# Fitting a minibinder to an RNA phosphodiesterase

How does a small helical protein grip a surface where arginines, histidines and aromatic rings lie side by side? Charged groups need partners when they leave water, while rings need nonpolar cover. That was the problem posed to a 74-residue minibinder by the RNA 2',3'-cyclic phosphodiesterase of Methanothermobacter thermautotrophicus. All structures and binding effects here were predicted, not measured.

The target: MKVRAFLAVDLDEGLRDHVSRIQDTLKSADAQVKFVEPENLHFTLKFFGDVGEGKLRRIENVVRDTLRGYEPFEISIRGAGVFPNPRYIRVVWLGVENPETFSDLQRSLDMEFVKMGFRPERDYVPHLTVGRVKGPRNRDKLAELIGELQNVEVGSMRVSEVSLKRSELTPAGPIYTDMEVFRL

The starting binder: SLSRSDRELVRRFRRFFEIWRRAIDGGGEFDEQAVFEEYAKVERRFGDSELFDRLLRAFAASDAAIERLLRELE

Co-folded model of the target and the binder:
Amino acid sequence: MKVRAFLAVDLDEGLRDHVSRIQDTLKSADAQVKFVEPENLHFTLKFFGDVGEGKLRRIENVVRDTLRGYEPFEISIRGAGVFPNPRYIRVVWLGVENPETFSDLQRSLDMEFVKMGFRPERDYVPHLTVGRVKGPRNRDKLAELIGELQNVEVGSMRVSEVSLKRSELTPAGPIYTDMEVFRL
Amino acid sequence: SLSRSDRELVRRFRRFFEIWRRAIDGGGEFDEQAVFEEYAKVERRFGDSELFDRLLRAFAASDAAIERLLRELE
Repeated sequence: MKVRAFLAVDLDEGLRDHVSRIQDTLKSADAQVKFVEPENLHFTLKFFGDVGEGKLRRIENVVRDTLRGYEPFEISIRGAGVFPNPRYIRVVWLGVENPETFSDLQRSLDMEFVKMGFRPERDYVPHLTVGRVKGPRNRDKLAELIGELQNVEVGSMRVSEVSLKRSELTPAGPIYTDMEVFRL
Repeated sequence: SLSRSDRELVRRFRRFFEIWRRAIDGGGEFDEQAVFEEYAKVERRFGDSELFDRLLRAFAASDAAIERLLRELE
């Protein structure tokens, strides 16, 4: 049996309300955006796709072994951006001001996952996806509001846990379940 | 008819869109990094092209719009 799996750091609970208020500001554009539920906000380290039990156990071992080289560290969440660009927005995200340790962790993990046959990743930069755009309505207003958030200061959090998550799609939306939590 | 460069752009944009479609059709969490990486490859090579801007506009409008444009351009 295969599950849709990914590795992530959850947004600190203490920052959920601030990010939710930023999402509410963006909702005022009345654009076609599906916003990520605050309890689902996270920073993705690796997306695995559909994987079986044997491969999941190997993933868990890679994570445990890699994390031995890391101690808990801080990140500051600051600034807003888009993909692919402000004229043609499809994804809205918040940035990490001091991404170096987070990116080093991702690189260390990715190097091991590539040995298992996963796709090598390039130019990884940590980010917090807050919404995905479904259509063109009011895109210019949305872009204006995002531009006003270019230097928004969300807050700092300690990265002390990494979660291996299962994603299940239900009629009510995606449900993420922690299959394993790894402490730094 | 399309130049050689324009035909290559269409092929690469189609590849990007296929990655996007598989990601979105899967629902829930998807491989955003793969989407971002493939887009970056196309933009780096063809970003100054008027055809690239036309393709990107269609992509932003809807999946149906970009599908139709890609079919018209072969």

Each design was built on the baseline, meaning the best binder so far. Substituted residues always belong to the binder.

## The binder's first loop and its surroundings

We began with D31A and F36Y. Loop residue D31 lay against target F47 and formed a salt bridge with target R119, while F36, in helix 2, touched target F83. The predicted binding call was a large loss. Y36 kept its contact, but the bridge vanished, as did binder E29's hydrogen bonds to target R4, H42 and T44. That suggested a displaced loop.

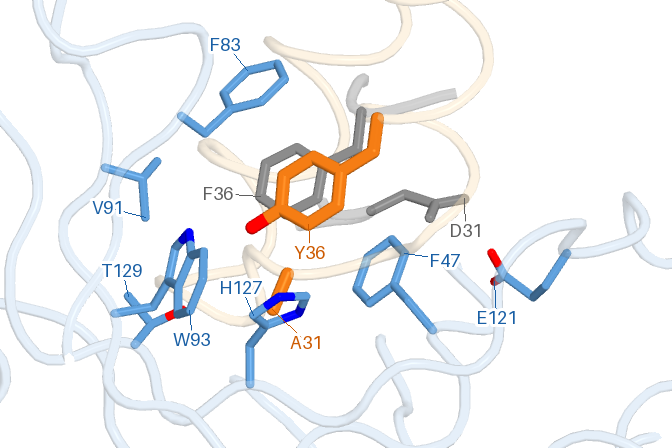
D31A and F36Y, old side chains gray and new ones orange, with target residues including F47, F83 and T129 in blue. In every panel, a dashed line is a polar contact in that particular model; the description keeps to bonds found in a majority of the models.

G26D and E32M changed a glycine that grazed target R4 and L169, and a glutamate bonded to target H127, T129 and R132. The computed effect on binding was roughly neutral. M32 rested on target V91 and T129, and D26 paired with target R4, perhaps offsetting the lost polar bonds.

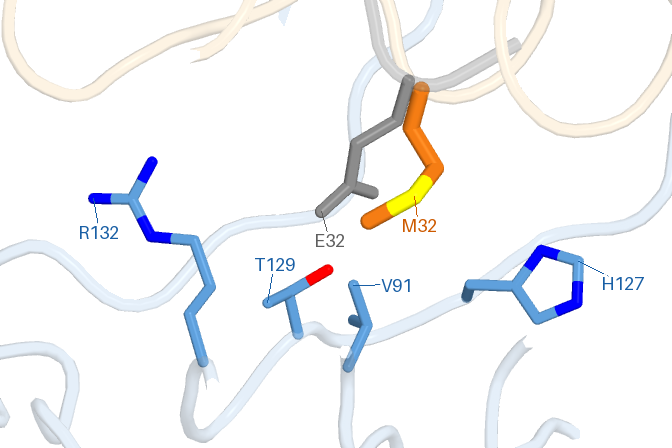
E32M with target V91, H127, T129 and R132.

Consider D31Y alone, again replacing the partner of target R119: it was predicted to worsen binding greatly. The tyrosine met target V91 and R132 instead, and binder E29 lost the same hydrogen bonds as with alanine. The aspartate apparently held the loop in position.

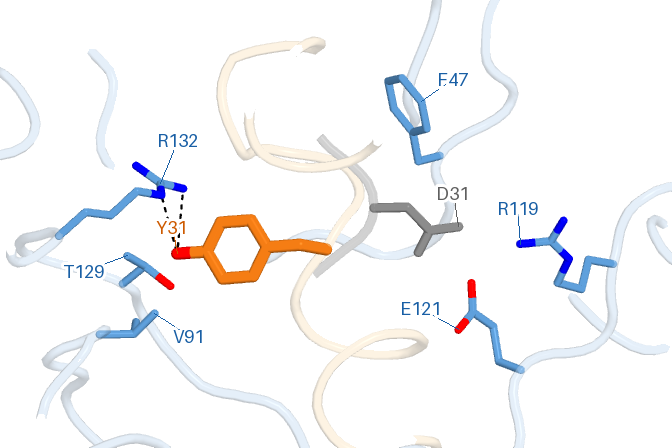
D31Y with target F47, V91, R119 and R132.

E29T shortened a residue that nestled against target F6, F47 and Y176 and hydrogen-bonded to target H42 and T44. The modelled call was essentially no change. Threonine kept all but the T44 bond, so a charge here seemed dispensable.

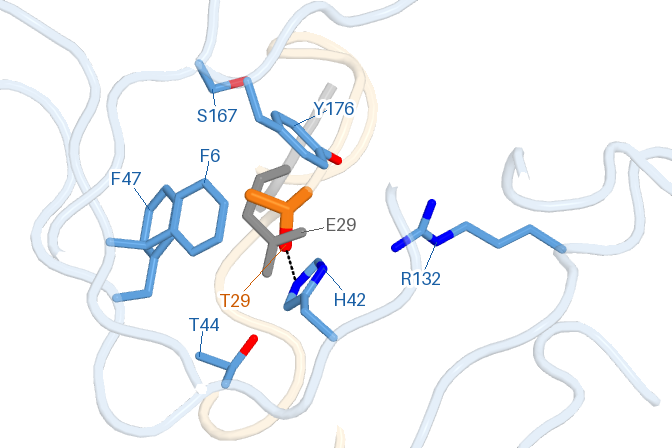
E29T with target F6, H42, T44, F47 and Y176.

Next came G28I, F30T, E32Q and F59Y. G28 had skimmed target Y176, F30 and E32 had engaged target R132, and F59 had leaned on target R90. The expected effect on binding was detrimental. Q32 kept its hydrogen bonds without the salt bridge, and T30 took over the target's F6 from binder E29. The loop may have slipped, though no single substitution could be blamed.

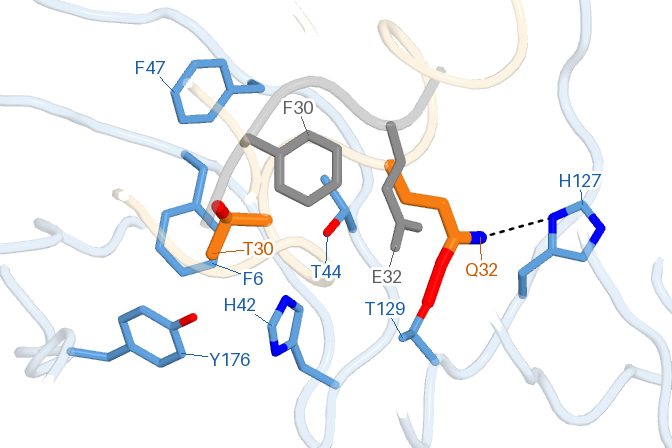
E32Q and F30T with target F6, F47, H127, T129 and Y176.

Take E29T, E32R, E37Q and R57L together. E29 and E32 held the contacts we have seen, E37 bridged to target R119, and R57 touched target Y88. This set was predicted to weaken binding sharply. R32 moved against target W93 and H127, and the bridges to target R119 and R132 disappeared. Shedding so much negative charge probably suited these arginines poorly.

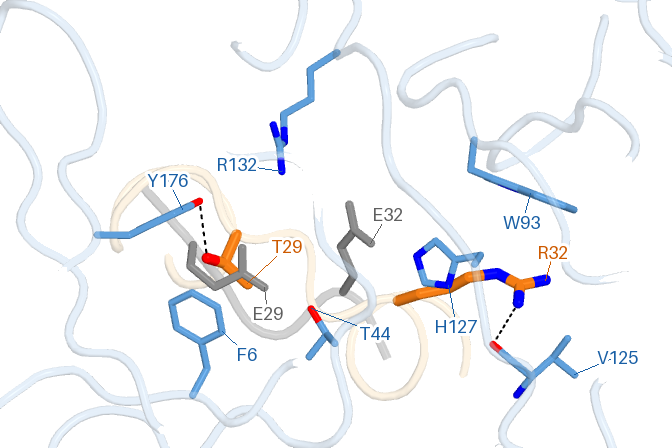
E29T and E32R with target F6, W93, H127, R132 and Y176.

## The loop and helix 2, near target R132 and R122

F30G and K41E removed a ring from target R132 and changed a lysine with no steady partner. The predicted call was a gain, and this design became the baseline. E41 formed a salt bridge with target R122, while binder W20 reached target F83 and binder I24 reached target R132. Better charge matching, a freer loop, or both could have helped.

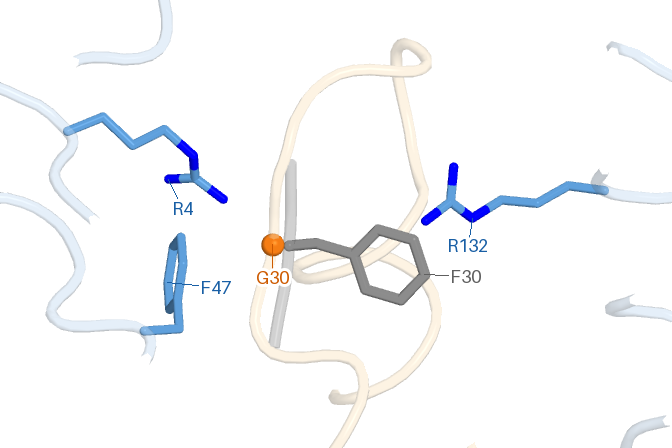
F30G with target R4, F47 and R132.

G30M and E37K followed. G30 had only brushed target R4 and F47, whereas E37 now paired with target R119 and R122. The computed effect on binding was unfavorable. M30 touched target R132, but K37 faced its former partners with a positive charge, making repulsion a likely contributor.

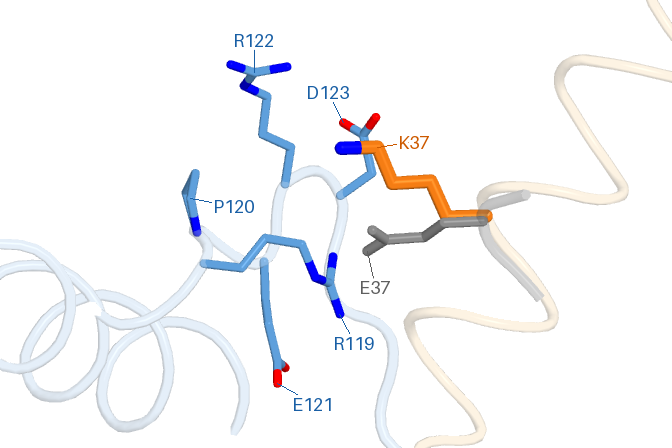
E37K with target R119, E121, R122 and D123.

## From target R90 across to H42

Consider S62G, in a loop lightly touching target R90 and K134: it was predicted to improve binding, and it joined the baseline. The contacts stayed the same and did not explain the gain.

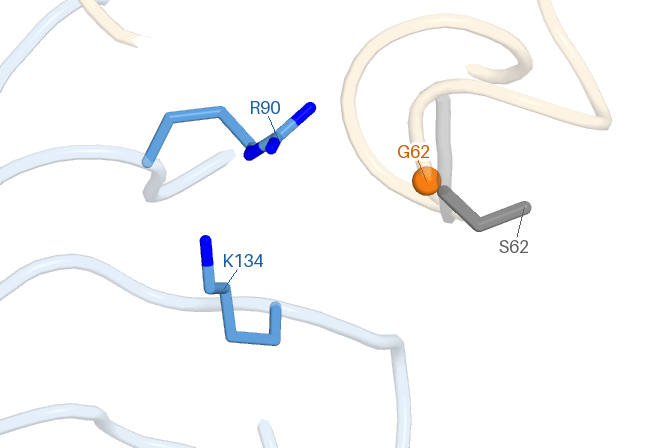
S62G with target R90 and K134.

Then came G26W, E29M, E32N and D53W. G26 had grazed target L169, E29 and E32 had bonded to the target's histidines and threonines, and D53 to target Y88. The modelled binding call was a large loss. W26 landed on target R4 and F47, M29 shifted toward target V36 and R132, and binder D31 lost its bridge. The added bulk may have rearranged the loop.

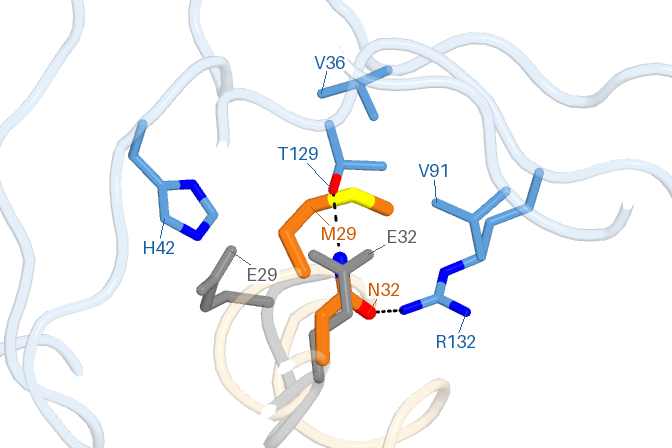
E29M and E32N with target V36, H42, T129 and R132, the old binder overlaid on the new pose.

S1H, R45E and F52L changed residues without lasting target contacts, while G62S restored the serine near target R90. The expected effect on binding was about neutral. None of the new residues engaged the target steadily, and the result cautioned against treating G62 as essential.

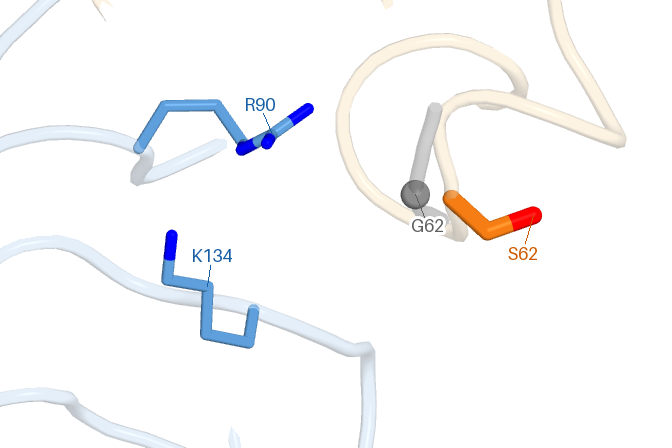
G62S with target R90 and K134.

Take E29N, among the target's F6, H42 and Y176, with F36R, beside target F83 and H127. The pair was predicted to leave binding much as it was. N29 still bonded to target H42, and R36 kept its predecessor's packing while bonding to target H127. Each apparently preserved enough of the old role.

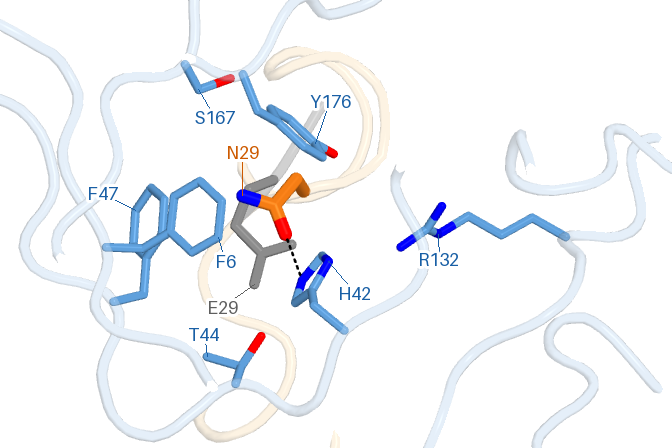
E29N with target F6, H42, T44 and Y176.

## The helices, around target F83, R90 and R122

F16L, W20E, G30V and E37Q came together. F16 and W20 had covered target F83, with W20 also on target R90 and V91; G30 had touched little, and E37 had bridged to target R119. The computed binding call was a heavy loss. E20 paired with target R90, but binder D63 lost that partner, Q37 lost its bridge, and neither L16 nor E20 covered target F83. Lost aromatic packing was one plausible cause.

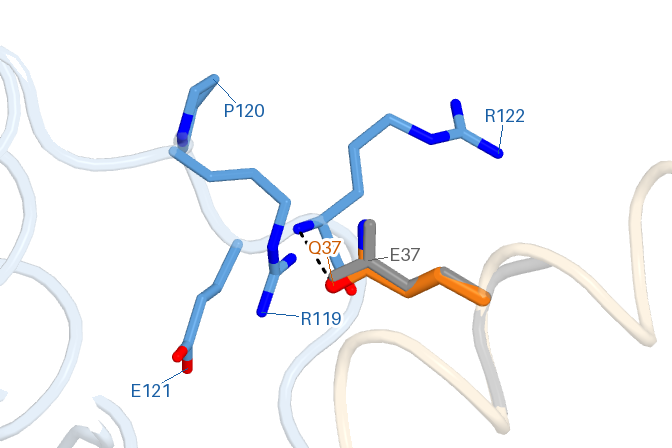
E37Q with target R119, E121 and R122.

Q33I and F59K altered a glutamine bonded to the backbone of target R122 and a ring resting on target P84 and R90. The predicted effect on binding was strongly detrimental. I33 still packed but lost the hydrogen bond, and K59 put positive charge beside target R90. Either could have been costly.

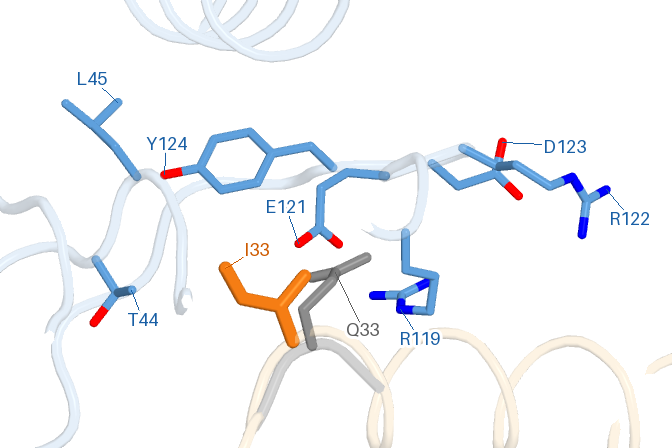
Q33I with target T44, E121, R122 and Y124.

## Helix 3 and the region around target Y88

Consider D53E, lengthening an acid bonded to target Y88: it was predicted to leave binding about the same. E53 kept that contact and reached target R87, but the new salt bridge brought no evident benefit, and the baseline stood.

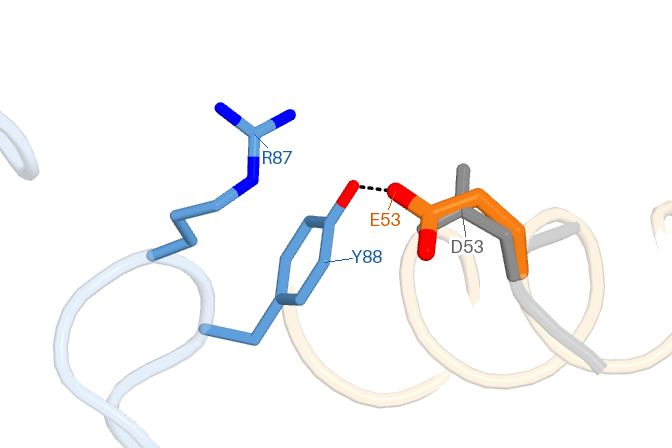
D53E with target R87 and Y88.

D53E returned with I24M, G26D and A61D. I24 had touched target R132, while G26 and A61 had skimmed target L169 and R139, respectively. The modelled binding call was a slight gain, and all four entered the baseline. M24 stayed on target R132, D26 settled against target L169, and E53 and D61 bridged to target R87 and R139. Since D53E alone was neutral, its companions probably contributed.

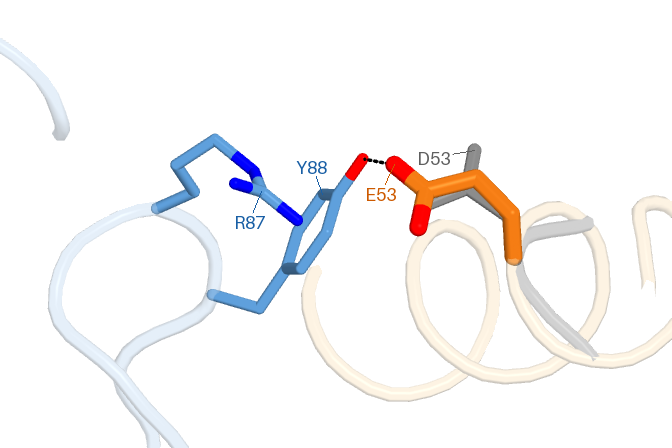
D53E in the combined design, with target R87 and Y88.

F16M and A60M changed a ring on target F83 and an alanine that touched target Y88 and made a backbone hydrogen bond with target R139. The expected effect on binding was severely unfavorable. M16 made no steady contact, while M60 pressed against target Y88, I89 and R90 and lost the backbone bond. Lost packing, crowding, or both may have been responsible.

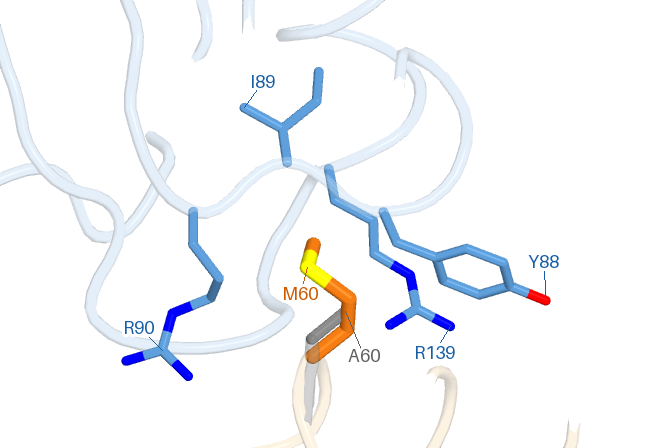
A60M with target Y88, I89, R90 and R139.

## The whole interface

The best design carried I24M, G26D, F30G, K41E, D53E, A61D and S62G. It was predicted to bind far better than the start, with a confidently modelled interface.

Its sequence: SLSRSDRELVRRFRRFFEIWRRAMDDGGEGDEQAVFEEYAEVERRFGDSELFERLLRAFADGDAAIERLLRELE

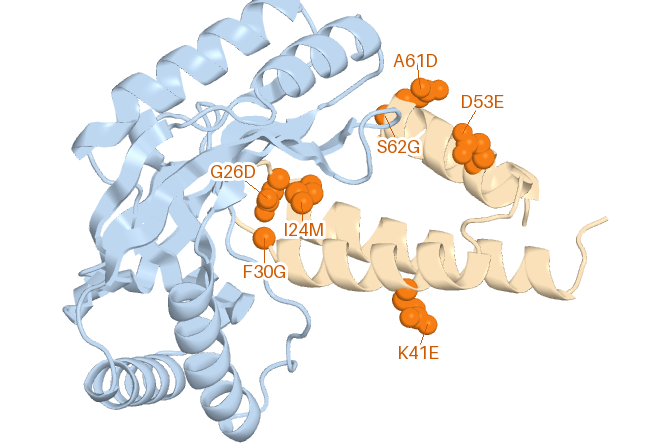
The final complex, target pale blue and binder pale orange, with side chains changed from the start as orange spheres.

So what did this target want? The predictions favored acids facing its arginines. The clearest case was binder D31 at target R119. Binder E37 near target R119, E41 near target R122 and D61 at target R139 had support only from combined substitutions.

They also favored keeping aromatic F16, W20 and F59 against the target's F83, P84 and R90, along with a hydrogen-bonding Q33, a small A60 and glycine at binder position 30, although none was tested alone. Binder position 29 accepted glutamate, threonine or asparagine, each bonding to target H42, while positions 32 and 36 tolerated some change.

The predictions disfavored designs that put positive charge beside target R90, R119 or R122, stripped the rings from helix 1, or pulled the first loop from its polar partners.